Changing a minibinder against a Pseudomonas DUF1493 family protein

The target is a DUF1493 family protein from Pseudomonas: MSRFLSSAELHGVLGDLVKDPEMDLNGICVRLQLDLRDLLNQLALAMARFFSEGAWDFHDCDYVMNILFSDIVDLSMHADMPEPAFSIYLAFDAGEYWHRGDTKDECPWEKWTRPDIERILREVGSSAAATAIHQA

The starting minibinder is: MTEAEREFLITKKIKTAGLVRAQLANLIRRAEESGSMTEEEIEEELNEIIEFKQESLENIEELGRQYQ

All structures and effects on binding here are computational predictions, not measurements.

The first variant, F8I, changes a residue on the binder's first helix that rests against target Y97. The predicted outcome for target engagement is a loss relative to the incumbent, the best design so far. Isoleucine makes no steady contact, and binder K12 loses its bonds to target D93. The shorter, branched side chain probably cannot reach as far as the ring.

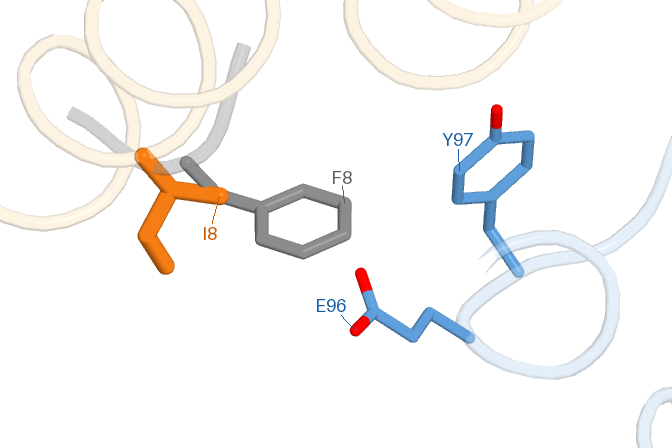
F8I is shown near target E96 and Y97, with the old side chain gray, the new one orange and target residues blue. These views use one predicted model apiece and draw its polar contacts as dashes; the text follows the consensus of the predictions, so the two can differ.

A25L enlarges an alanine that touches target M77. Predicted affinity is lower than the incumbent's. Leucine still meets M77, but binder A22 loses its packing against target V73, suggesting that the extra bulk props the helix away.

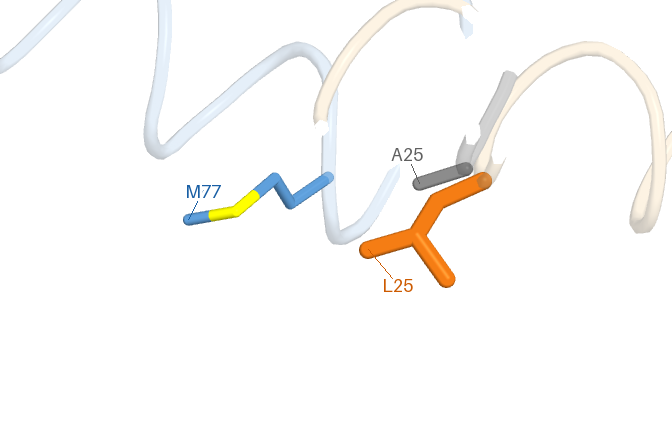
A25L is shown beside target M77.

E58Y+N59W alters the second helix, where binder E58 forms a salt bridge with target R100. Binder N59 lies against target Y97 and H99 and hydrogen-bonds to H99 and the R100 backbone. This sequence is predicted to bind far more loosely. The tyrosine leans on R100 and the tryptophan on Y97, but those polar bonds vanish. Large rings may fit this target loop poorly, though neither change is tested alone.

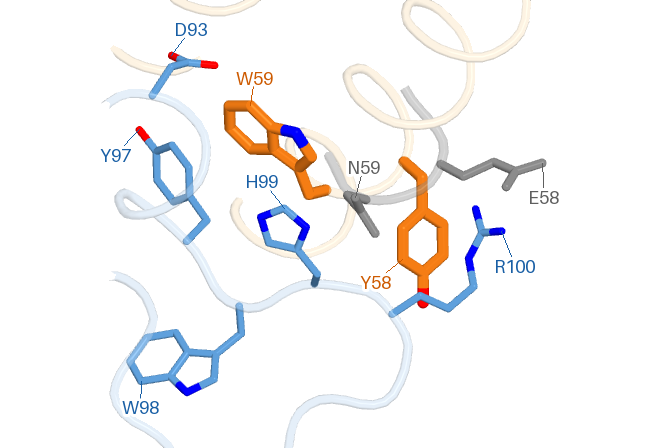
E58Y+N59W is shown with target D93, Y97, W98, H99 and R100.

K15Y replaces a lysine that hydrogen-bonds to target N66 and lies along target F69. In the model, it seems to diminish affinity sharply. Tyrosine keeps the F69 contact but not the bond, so the site probably suits lysine's combination of a flexible hydrocarbon stem and a polar tip.

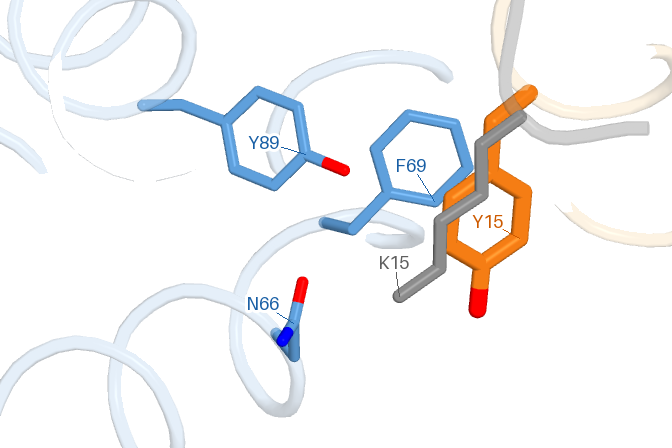
K15Y is shown with target N66, F69 and Y89.

F52Y adds a hydroxyl to a second-helix ring that contacts target L90. The computed outcome is essentially no change, so the starting design remains the incumbent. Tyrosine meets L90 too, and its hydroxyl apparently adds nothing useful.

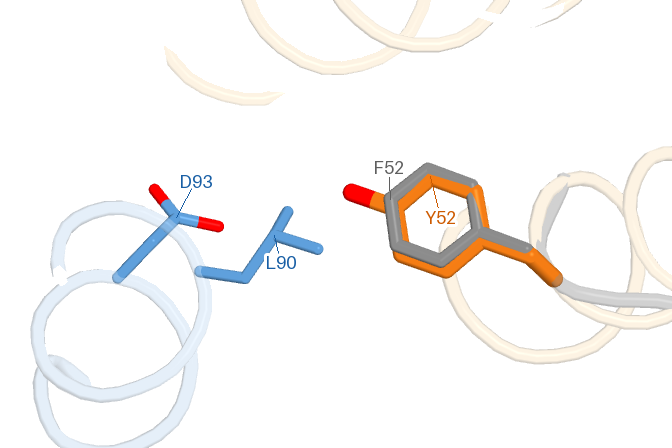
F52Y is shown near target L90 and D93.

G18L+E58L replaces a first-helix glycine that grazes target V73 and the glutamate paired with target R100. Predicted affinity is higher, and this variant becomes the incumbent. Binder L18 settles against target F69 and binder L58 against R100, which also gains a salt bridge from binder E55 and a hydrogen bond from binder N59. Added nonpolar contact and the rearrangement around R100 could both help, and their shares cannot be separated.

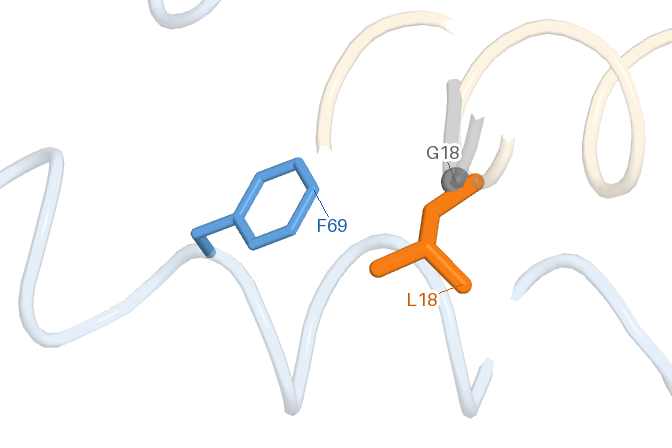
G18L is shown beside target F69.

E55D+L63M changes two second-helix residues, the glutamate now bridging to target R100 and a leucine touching target Y97. The sequence is expected to bind more loosely than the incumbent. Methionine keeps the Y97 contact, but aspartate hardly reaches R100, and binder N59 loses a hydrogen bond to that arginine. Shortening the acid is a plausible cause, although the methionine may contribute.

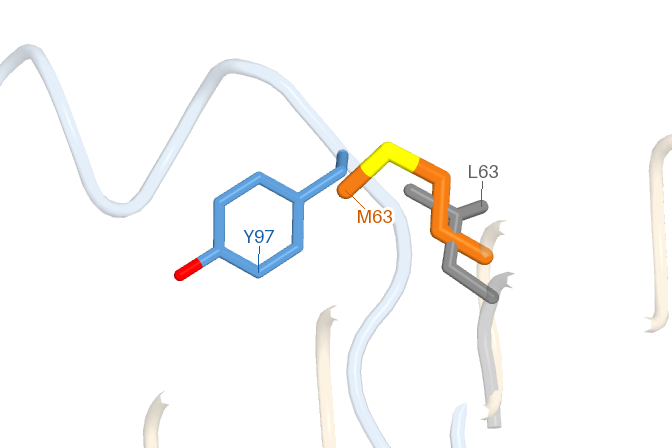
L63M is shown beside target Y97.

Q23M replaces a first-helix glutamine that sits against target F86. The change seems to enhance modelled affinity and joins G18L+E58L in the incumbent. Methionine touches both F86 and target L90, and binder K12 regains a hydrogen bond to the target D93 backbone. A flexible nonpolar chain likely suits this hydrophobic patch better than an amide, which is costly to remove from water.

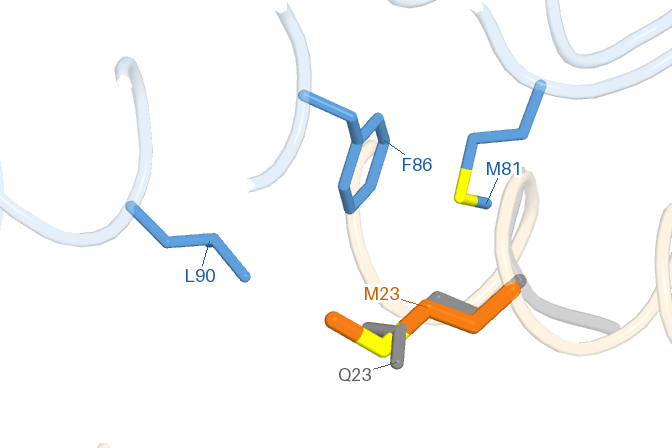
Q23M is shown with target M81, F86 and L90.

S56K+Q66R puts positive charges at two second-helix positions with no steady target contact. The predicted outcome for engagement is about the same, and neither change is kept. Binder K56 forms a salt bridge with target D93 and a hydrogen bond with Y97, while binder R66 touches target W98 and bonds to the H99 and D102 backbone. However, hydrogen bonds from binder K12 and K15 to target D93 and Y89 disappear, perhaps offsetting the gains.

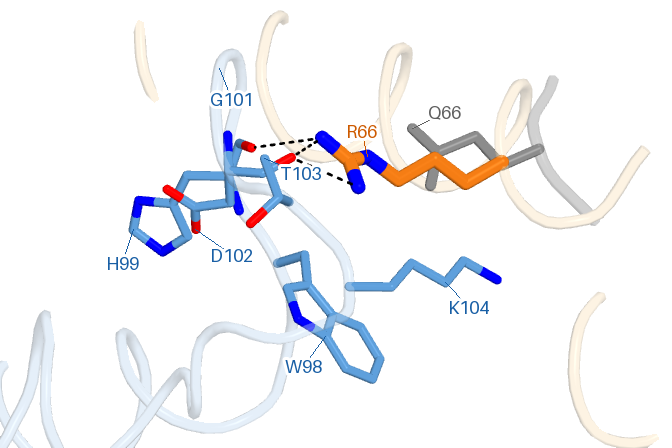
Q66R is shown with target W98, H99, D102 and their neighbours.

R21M+A22L changes adjacent first-helix residues. The arginine rests on target M77, and the alanine only brushes target V73, S76, M77, M81 and F86. Computed affinity is far lower than the incumbent's. Binder L22 presses against V73 and M77, but binder M21 has no steady contact and binder A25 loses M77. The leucine may crowd a close fit, though the pairing leaves that uncertain.

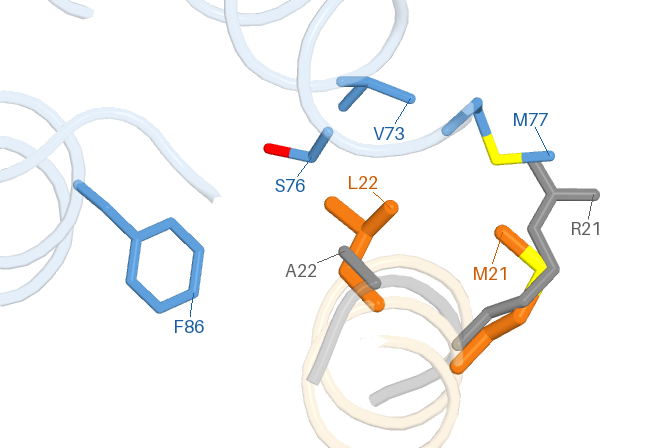
R21M+A22L is shown with target V73, S76, M77 and F86.

N59D puts an acid in place of the asparagine that touches target Y97 and hydrogen-bonds to H99 and R100. The sequence is predicted to bind about as tightly, so the incumbent stays. Aspartate keeps the bond to the R100 backbone and trades the other hydrogen bonds for a salt bridge with R100, apparently an even exchange.

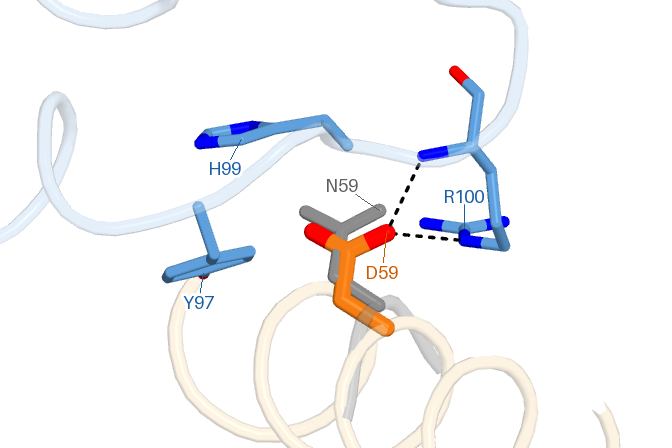
N59D is shown with target Y97, H99 and R100.

N59L replaces the same asparagine, bonded to target H99 and R100, with a nonpolar residue of similar size. It seems to diminish predicted affinity greatly. Leucine still touches target Y97 and H99 but makes no hydrogen bonds, and binder L58 loses contact with R100. Together with the aspartate and tryptophan variants, this suggests that the position needs a compact polar group.

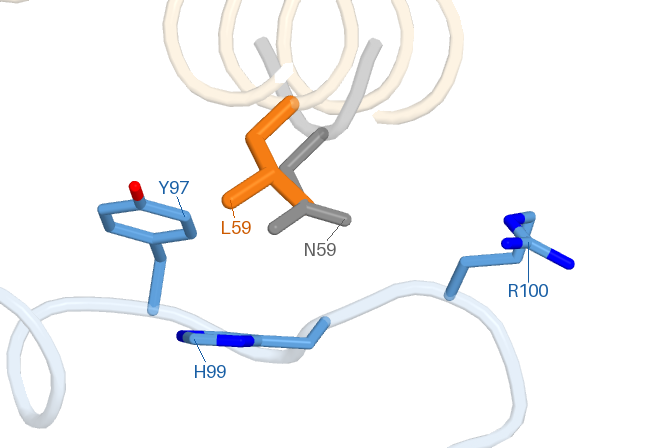
N59L is shown with target Y97, H99 and R100.

R21A+Q66R trims the arginine lying on target M77 and again replaces the glutamine that has no steady partner. The modelled outcome is no real change, and the incumbent stands. Binder A21 still touches M77, and binder R66 bonds to the backbone of target H99 and D102, while binder K12 and K15 again lose hydrogen bonds. Unless the changes cancel, arginine looks dispensable at binder position 21, which hints that A22L was the costlier half of the earlier pair.

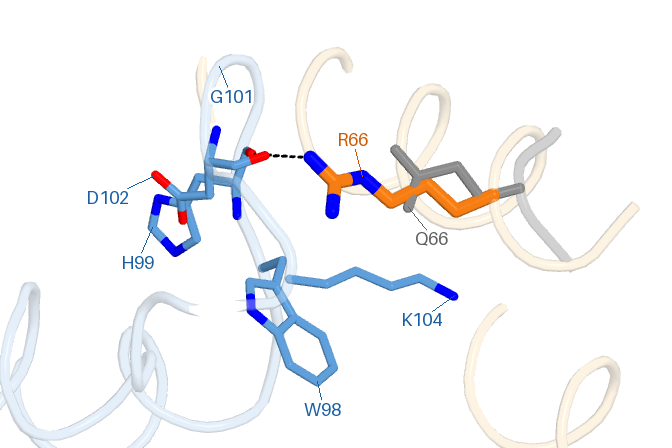
Q66R is shown with target W98, H99, G101, D102 and K104.

N26M replaces a first-helix asparagine in contact with target M81. Predicted affinity is lower than the incumbent's. The new methionine also touches M81, so the contacts do not explain the loss.

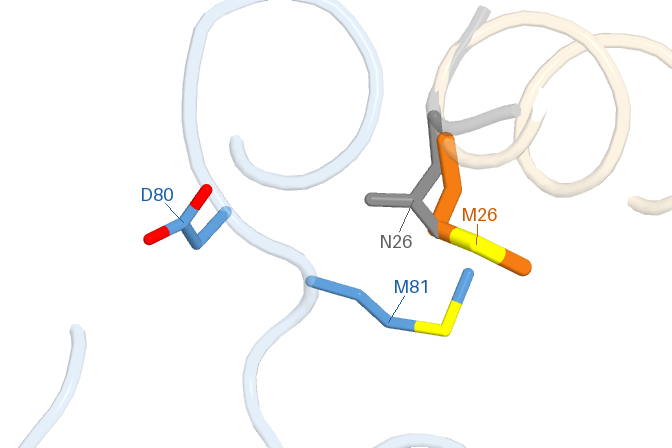
N26M is shown near target D80 and M81.

F8T swaps the ring resting on target Y97 for a small polar side chain. The sequence is expected to bind more loosely. Threonine makes no lasting contact, binder K12 and K15 lose hydrogen bonds, and binder E55 loses its bridge to target R100. As with isoleucine, removing the ring may loosen contacts beyond its own.

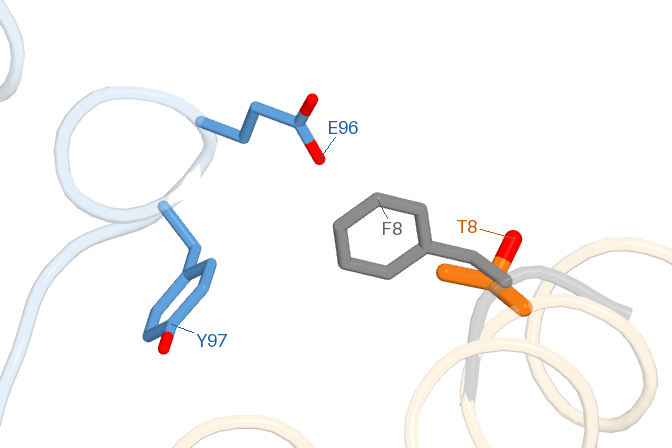
F8T is shown near target E96 and Y97.

K12E reverses the charge of a first-helix lysine that forms salt bridges with target D93 and E96, bonds to the D93 backbone and touches Y97. The change seems to diminish computed affinity. Glutamate keeps the Y97 contact but sits close to both acids. Binder K15 now bridges to them, apparently without making up for the likely repulsion.

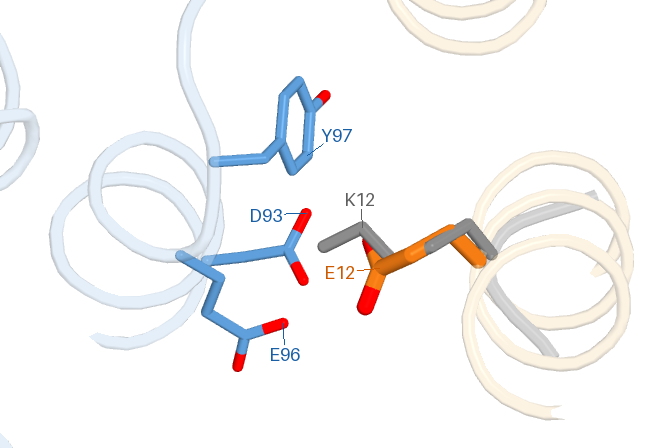
K12E is shown with target D93, E96 and Y97.

E43A+N59D changes a second-helix glutamate with no steady target contact, along with the asparagine bonded to target H99 and R100. The predicted outcome is about the same, and neither change is kept. Alanine makes no steady contact either, while aspartate bonds to H99 and the R100 backbone and pairs with the arginine's charge. This again suggests that aspartate can stand in for asparagine here.

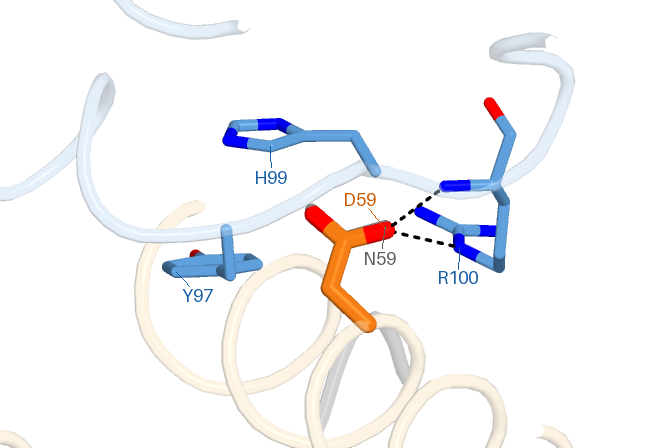
N59D is shown in this variant with target Y97, H99 and R100.

The best design overall carries G18L+Q23M+E58L. It is predicted to bind far better than the start, and its interface is modelled with confidence.

Its sequence is: MTEAEREFLITKKIKTALLVRAMLANLIRRAEESGSMTEEEIEEELNEIIEFKQESLLNIEELGRQYQ

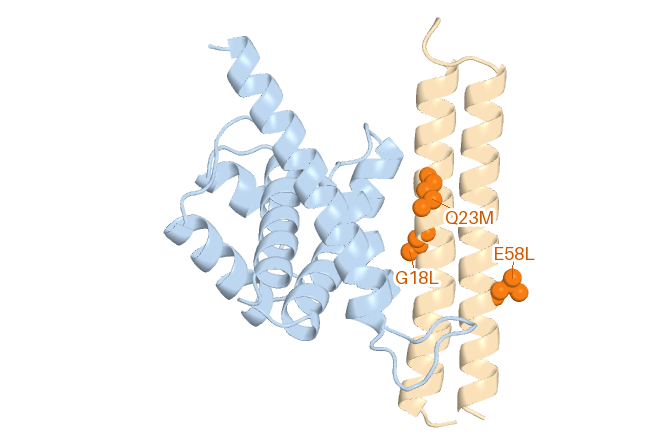
The final complex is shown with the target pale blue, the binder pale orange and the G18L+Q23M+E58L side chains as orange spheres.

Against this target, the predictions favor nonpolar side chains at binder positions 18, 19, 23 and 52, covering target F69, F86, Y89 and L90. They also favor phenylalanine at binder position 8 against target Y97, lysine at 12 facing target D93 and E96, and lysine at 15 reaching target N66. Around target H99 and R100, they favor asparagine or aspartate at binder position 59, supported by binder E55 and L58. The evidence for binder positions 18, 55 and 58 comes only from paired changes.

Near target M77 and M81, where binder R29 hydrogen-bonds to the backbone, the predictions favor keeping alanine at binder position 25 and probably 22, and asparagine at 26. They argue against added bulk there, an acid at binder position 12, loss of the ring at 8, tyrosine at 15 and a hydrophobic residue at 59. Extra polar contacts from binder positions 56 and 66 bring no predicted gain in the combinations tried.